Side-chain substitutions in a nanobody modelled against a wall-associated receptor kinase domain

The target was a plant wall-associated receptor kinase galacturonan-binding domain-containing protein, possibly a single domain of it, with the sequence: MGGIPVHTVLIANTCVNGCVISNIHVACGKFSSVLLIDPTKFKRLEYNDCLVNGGRPLANGAVISFKYVNSFRYDLSVSKVVCD

The starting binder was a nanobody of 122 residues: QVQLVESGGGLVQPGGSLRLSCAASGFTISDYNMGWYRQAPGKQRELVARFRKSGRIKYADSVKGRFTISGDNAKNTVYLQMNSLKPEDTAVYYCNADTGGYVNIDGDYLYWGQGTQVTVSS

Backbone model:
């Protein structure tokens, strides 16, 4: 990507109780990407608050993935979830 | 430091069998939930089998009765025995370790191997 690193992010529902997980938010700092990420997969709502899967449910054992392009590697961590 | 290395993938005819191995280093497999996921081109990665550290095992419905996950603590290795293989089982298979919790992100309590290709074709 013109010398700018590409980072792959994988987010998995690993709930041991078999739950469906929705409203997944990620602490993402000042997240930005040179290339547009599909906003239905991952988008920044505000500083340090990014939304996964548009808040839609992620089934147990499912994985969502996306790539971002930035010289900075973000230390992403899950901040909010709803266990159904 | 954490490393998972898959092996045992290959080309096999429908109805055939393969055994995948995942050698772990940097941690003890009995302390983690260990699992196998797969990803076909253009599709999302999906759970195949998961061996919880509690001893409970979960399989995807599409593989129940055909695939068996097991572990060898002495070799720090997890296996996936795949029998009665079908063309729809064609995918890259990834070994995985996680520490529990509801949702994990790669590199934050969630670790993956490089993957091994399984191709089921006549």
């Amino acid at each position: 990507m013109g010398g700018i690193p590409v980072h792959t992010v994988l987010i998995a529902n690993t709930c041991v109780n078999g739950c469906v997980i929705s409203n997944i938010h990620v602490a993402c700092g000042k997240f930005s990407s040179v290339l547009l990420i599909d906003p239905t997969k991952f988008k920044r709502l505000e500083y340090n608050d990014c939304l996964v899967n548009g808040g839609r449910p992620l089934a147990n054992g499912a994985v969502i993935s996306f790539k971002y392009v930035n010289s900075f590697r973000y230390d992403l961590s899950v901040s909010k979830v709803v266990c159904d | 430091q954490v490393q998972l290395v898959e092996s045992g993938g290959g080309l096999v005819q429908p109805g055939g069998s393969l055994r995948l191995s995942c050698a772990a280093s940097g941690f003890t497999i009995s302390d983690y939930n260990m699992g196998w996921y797969r990803q076909a081109p253009g599709k999302q990665r999906e759970l195949v089998a998961r061996f919880r550290k509690s001893g409970r095992i979960k399989y995807a419905d599409s593989v129940k009765g055909r695939f068996t996950i097991s572990g060898d603590n002495a070799k720090n290795t997890v296996y996936l025995q795949m029998n009665s293989l079908k063309p729809e089982d064609t995918a890259v298979y990834y070994c995985n370790a996680d520490t529990g919790g509801y949702v994990n992100i790669d590199g934050d309590y969630l670790y993956w191997g490089q993957g091994t290709q399984v191709t089921v074709s006549s």

The target site comprised strands bearing hydrophobic residues such as Val9, Leu10, Ile11, Ile21, Val63, Val78 and Val81, together with loop residues including Thr14, Cys15 and Val16. Residues were numbered sequentially along each chain, without an antibody numbering scheme. All structures and outcomes came from comparing computed models, and none was measured. Each step was made on the best design so far, the current lead, and compared with it. The starting nanobody could not be placed on the target with confidence.

The first step, R52F in CDR2, was predicted to be highly advantageous. The nanobody now took up a defined position, with Phe52 resting against target Val16. A valine offers nothing to a charged guanidinium group, so a nonpolar partner probably suited it better. This variant became the current lead.

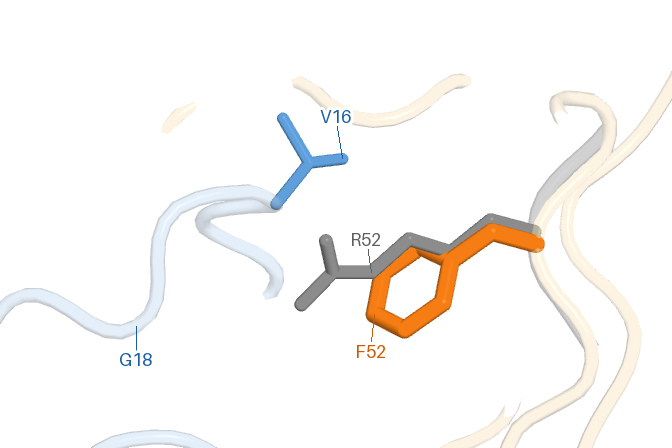
R52F beside target Val16 and Gly18, with the old side chain in gray, the new one in orange and target residues in blue. Only one of the repeated predictions is pictured each time, with dashes for its possible hydrogen bonds; the description keeps to bonds found in a majority of the models.

G101R in CDR3 was predicted to be tolerated, leaving computed binding about the same. Gly101 had made backbone hydrogen bonds to target Thr14 and Cys15, and arginine kept only the first. The position could apparently accept a long, flexible side chain, but the substitution was not retained.

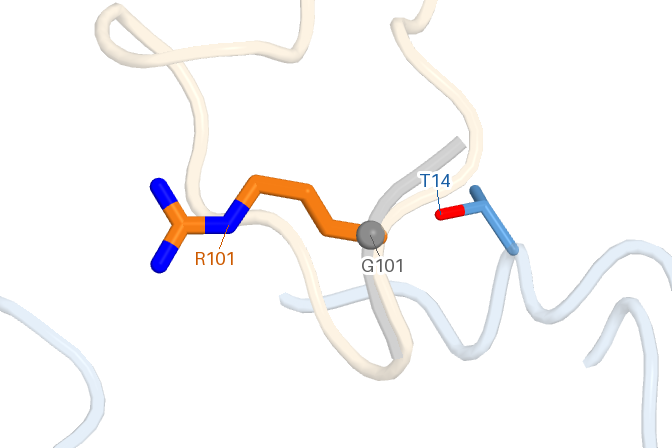
G101R and target Thr14.

The combination of K58S, G101D, Y102F and I105T was predicted to bind worse, and the model no longer settled on a pose. In the current lead, Lys58 hydrogen-bonded to target Asn60, Gly101 and Tyr102 bonded through their backbones to target Thr14 and Cys15, and Tyr102 lay against target Cys15, Cys19, Ile21, Val81 and Cys83. Ile105 contacted target Ile11, Leu76, Ser77 and Val78, a largely nonpolar patch that threonine might fill poorly. No single substitution could be blamed, and all were discarded.

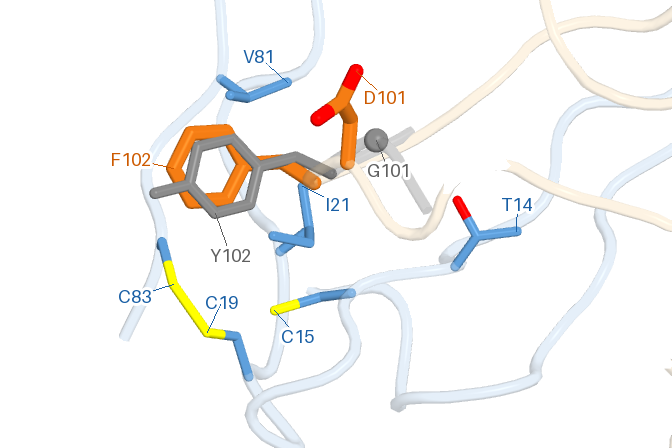
Y102F and G101D with target Thr14, Cys15, Cys19, Ile21, Val81 and Cys83.

With L110W in CDR3, computed binding went down. Leucine had touched target Ala12, and tryptophan also reached target Leu10. However, Gly101 lost its bond to target Cys15, Tyr102 left target Val81, and Val103 left target Ile24. Accommodating the indole may have disturbed the rest of this version of the loop.

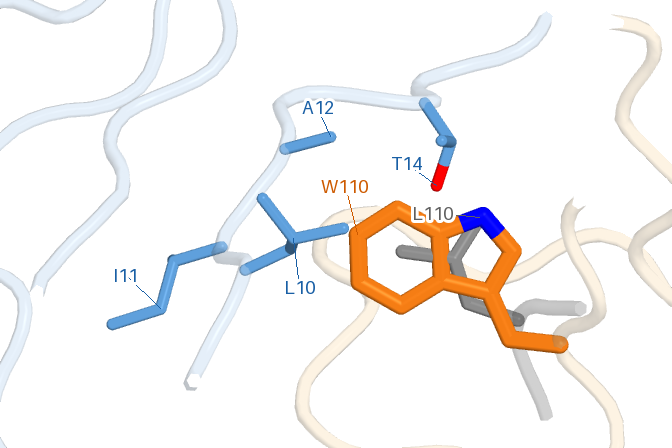
L110W among target Leu10, Ile11, Ala12 and Thr14.

N33V in CDR1 was predicted to be damaging and left the binder's placement uncertain. Asn33 had only grazed target Val16, so its contacts did not explain the result. It may instead have supported the nanobody's own loops.

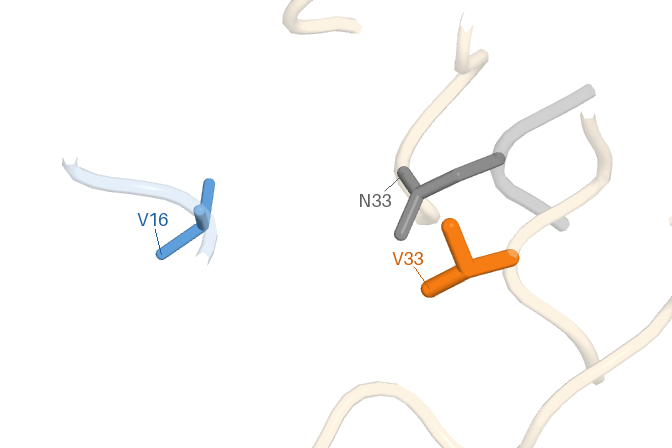
N33V and target Val16.

F52W weakened the modelled interaction. Tryptophan kept the contact with target Val16, added one with Cys15 and hydrogen-bonded to the backbone of Thr14. Yet the binder's Arg50 lost its own bond to that backbone, Gly101 lost its bond to target Cys15, and framework Trp112 came away from target Val63. The larger ring seemed to make its contacts at the expense of others.

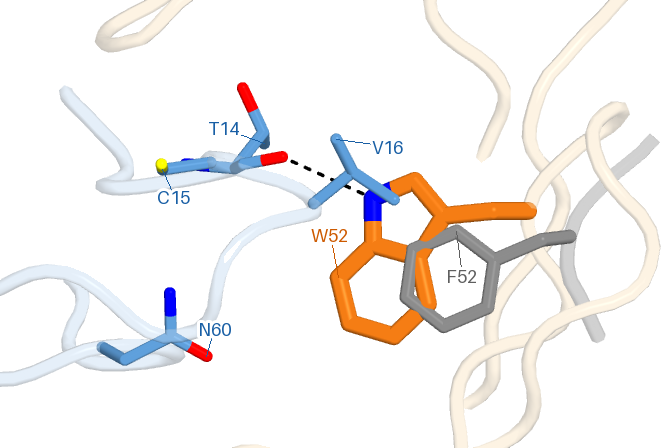
F52W with target Thr14, Cys15, Val16 and Asn60.

I105Y in CDR3 was predicted to impair binding. Tyrosine still met target Ile11, Leu76 and Ser77 and gained a hydrogen bond to the Leu76 backbone, but it lost Val78. The binder's Tyr102 and Val103 both separated from target Val81. A compact aliphatic side chain probably fitted this patch better than a long, flat ring.

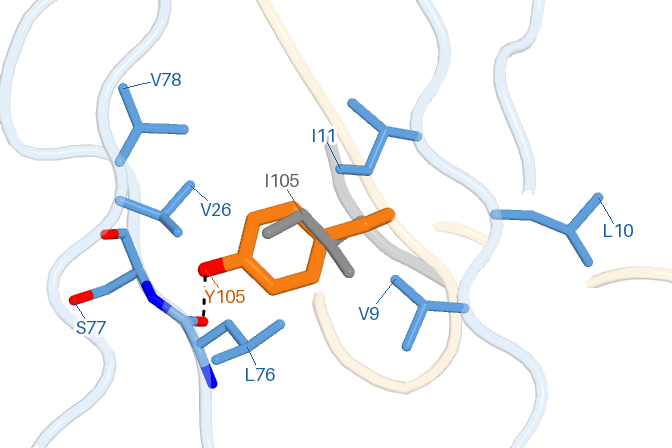
I105Y with target Val9, Leu10, Ile11, Val26, Leu76, Ser77 and Val78.

Computed binding went down with G100M in CDR3. Glycine had lightly touched target Thr14 and Val16, whereas methionine found no consistent partner. Gly101 exchanged its bonds with target Thr14 and Cys15 for one with Val16, while Tyr102 gained a backbone bond to target Thr14 and lost Ile21. This shifted pairing suggested that glycine helped the loop hold its alignment.

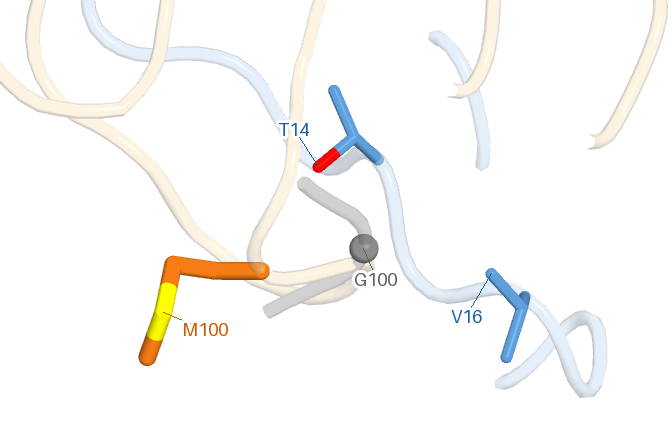
G100M beside target Thr14 and Val16.

The G101T variant was predicted to bind worse. No reliable pose remained in place of the one in which Gly101 bonded to target Thr14 and Cys15. Since arginine had been tolerated, size alone was an unlikely cause. Threonine branches next to the backbone and may have restricted the conformation needed here.

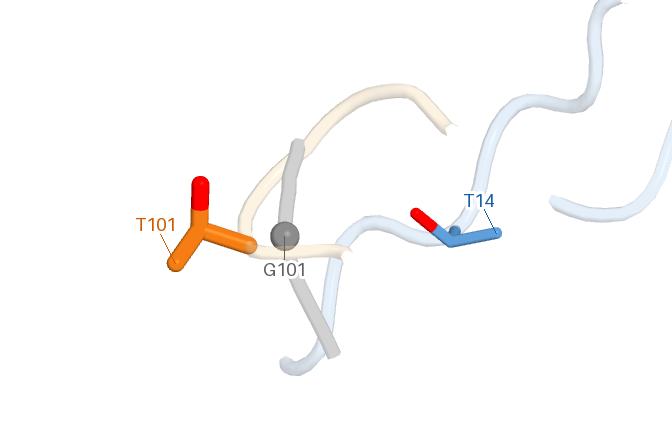
G101T and target Thr14.

Together, R50I and K58S in CDR2 were predicted to be severely damaging, with no dependable placement of the binder. Arg50 had lain against target Thr14 and hydrogen-bonded to its backbone, while Lys58 had bonded to target Asn60. Isoleucine cannot donate a side-chain hydrogen bond and serine has little reach, so either loss, or both, could have mattered.

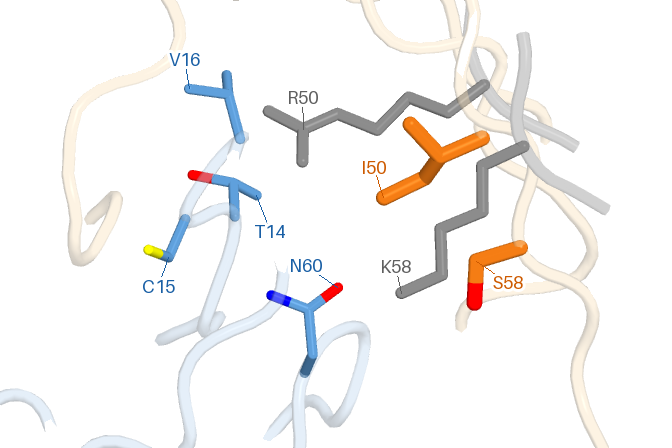
R50I and K58S with target Thr14, Cys15, Val16 and Asn60.

F52Y was predicted to impair binding. Both rings rested on target Val16, so the contacts gave no clear reason. The added hydroxyl may have been awkward to accommodate, which would agree with the result for tryptophan, also larger than phenylalanine and bearing a polar group.

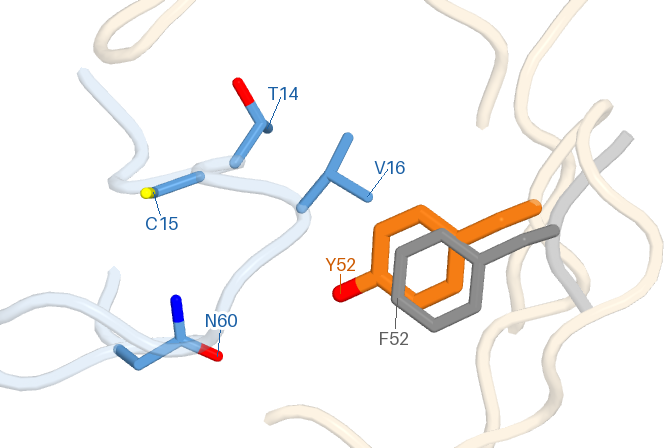
F52Y with target Thr14, Cys15, Val16 and Asn60.

Pairing G101R with L110W made the modelled interaction weaker. Trp110 spread over target Leu10, Ile11 and Ala12, Ile105 reached target Val9, and framework Gln44 bonded to target Ser65. However, Arg101 only brushed target Thr14 and Cys15, Tyr102 lost target Ile21 and Val81, and Asp106 lost target Leu10. As before, the indole's wider contact came with losses along CDR3, and arginine did not rescue it.

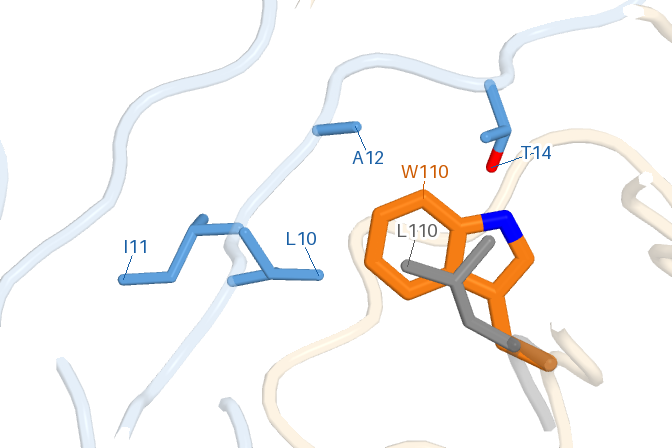
L110W with target Leu10, Ile11, Ala12 and Thr14.

F52L together with L110I was predicted to improve binding. Leu52 preserved the contact with target Val16, showing that it needed no aromatic ring, while Ile110 made only glancing contact with target Ala12 and Thr14. Gln44 gained a bond to target Ser65, and Tyr102 lost target Val81. These small changes did not reveal which substitution helped. Both were carried forward in the current lead.

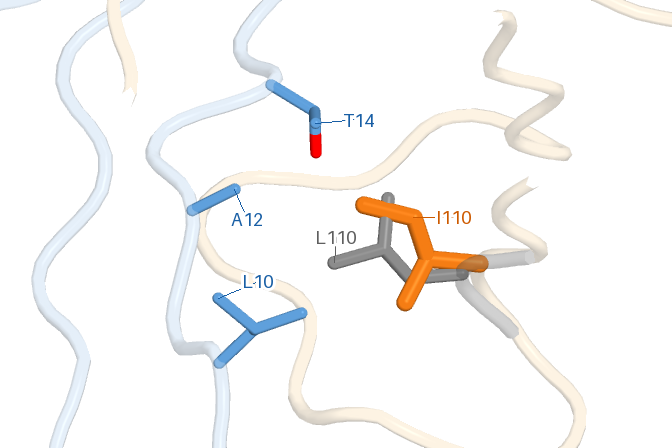
L110I beside target Leu10, Ala12 and Thr14.

With I110W, computed binding went down sharply. Isoleucine's light contacts with target Ala12 and Thr14 disappeared, and tryptophan made no lasting contact of its own, although the binder's Asn104 gained one with target Thr14. The indole apparently could not settle against the target in this background, and Ile110 stayed.

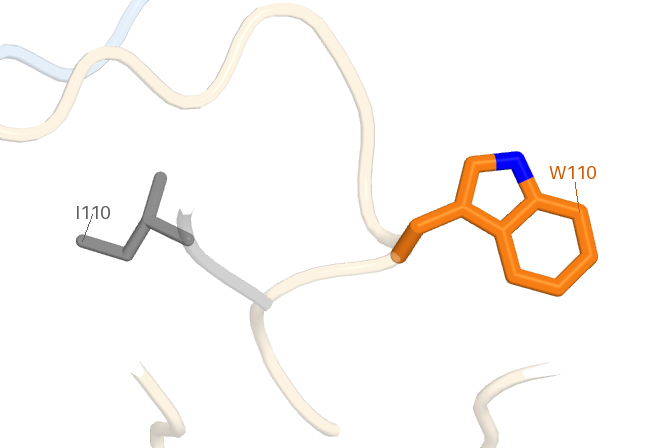
I110W, with the old binder laid onto the new pose and no target residue close enough to be drawn.

The combination of I57T, G101R, Y102N and I110W was predicted to bind far better. Position 57 had no steady target contact before or after, and Arg101 kept the backbone bond to target Thr14. Asn102 gave up tyrosine's contact with target Ile21 but retained the backbone pairing with Thr14 and Cys15, added another backbone bond to Thr14, and still touched Cys15 and Cys83. Trp110 now covered target Leu10, Ile11 and Ala12. Ile105 and Asp106 reached target Val9 and Asp108 met target Ser77, while Arg45, Leu47 and Asp98 lost target Val63, Gly61 and Thr14, respectively.

Every earlier variant with Trp110 had kept Tyr102 and fared worse, so the smaller asparagine may have let the loop accommodate the indole. This remained an inference, because neither Y102N nor I57T was tested alone. All four substitutions entered the current lead.

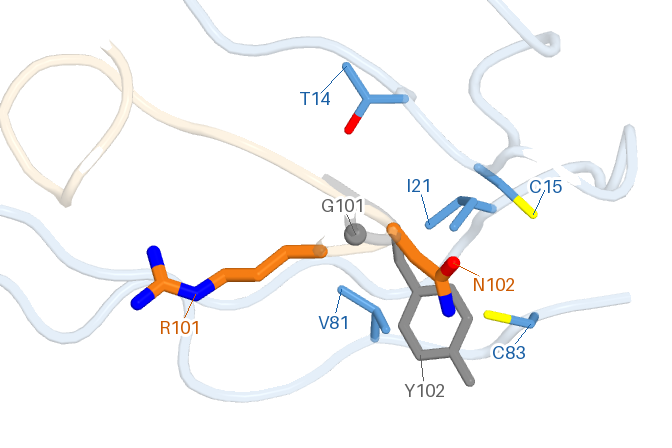
Y102N and G101R with target Thr14, Cys15, Ile21, Val81 and Cys83.

N33R with R101L was predicted to impair binding greatly, and the pose became uncertain. Asn33 had been at the edge of target Val16, and Arg101 had bonded to target Thr14 through its backbone, which leucine could in principle also do. The contacts therefore explained little. Both positions had been sensitive to substitution earlier, and either could have been responsible.

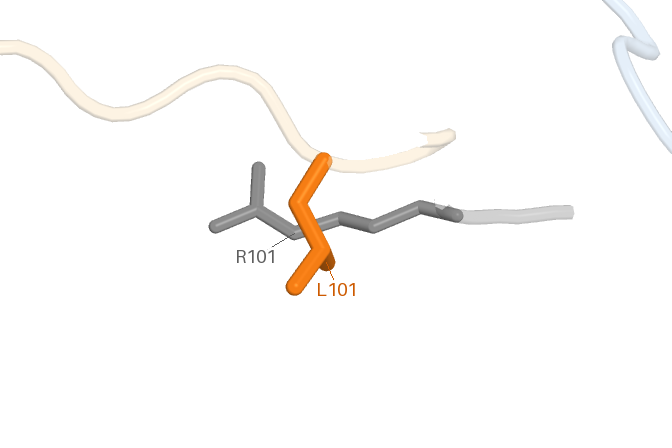
R101L, with the variant laid onto the earlier design's pose and no target residue close enough to be drawn.

The best design overall differed from the start by R52L, I57T, G101R, Y102N and L110W, had a confidently modelled interface, and was predicted to bind far better. Its sequence was: QVQLVESGGGLVQPGGSLRLSCAASGFTISDYNMGWYRQAPGKQRELVARFLKSGRTKYADSVKGRFTISGDNAKNTVYLQMNSLKPEDTAVYYCNADTGRNVNIDGDYWYWGQGTQVTVSS

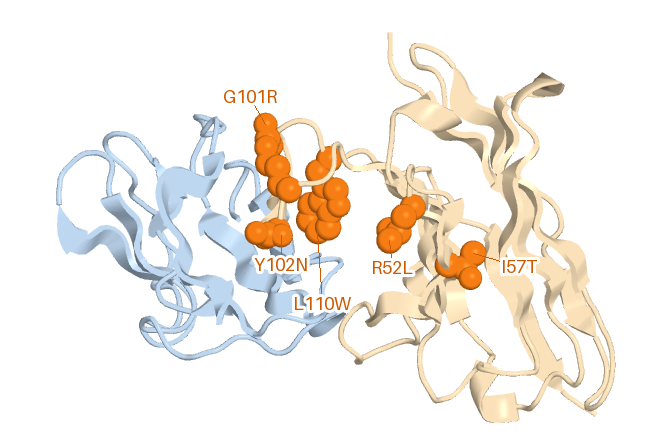
The whole final complex, with the target in pale blue, the binder in pale orange and the side chains that differ from the start as orange spheres.

The predictions favored a CDR3 that paired its backbone with the target's, with Asn102 against target Thr14 and Cys15, Asn104 against Ala12, and Asp106 against Leu10. Aliphatic side chains lay between these bonds: Val103 on target Ile21, Ile24, Val78 and Val81, and Ile105 on target Val9, Ile11, Val26, Leu76, Ser77 and Val78. In CDR2, the models favored a nonpolar leucine or phenylalanine at position 52 against target Val16, along with the long hydrogen-bond donors Arg50 and Lys58, which in the best design reached the backbone of target Thr14 and Val16. Framework Tyr37 covered target Val63, and Arg45 and Trp112 met target Leu10.

The predictions also favored keeping the binder's Asn33 and Gly100, with glycine or arginine at 101. They argued against arginine, tyrosine or tryptophan at 52, threonine at 101, tyrosine at 105, and replacing Arg50 and Lys58 together. Tryptophan at 110 was favored only in the company of Thr57, Arg101 and Asn102, on the Leu52 background. Otherwise, bulky side chains that added local contacts while loosening the rest of CDR3 were predicted to weaken binding.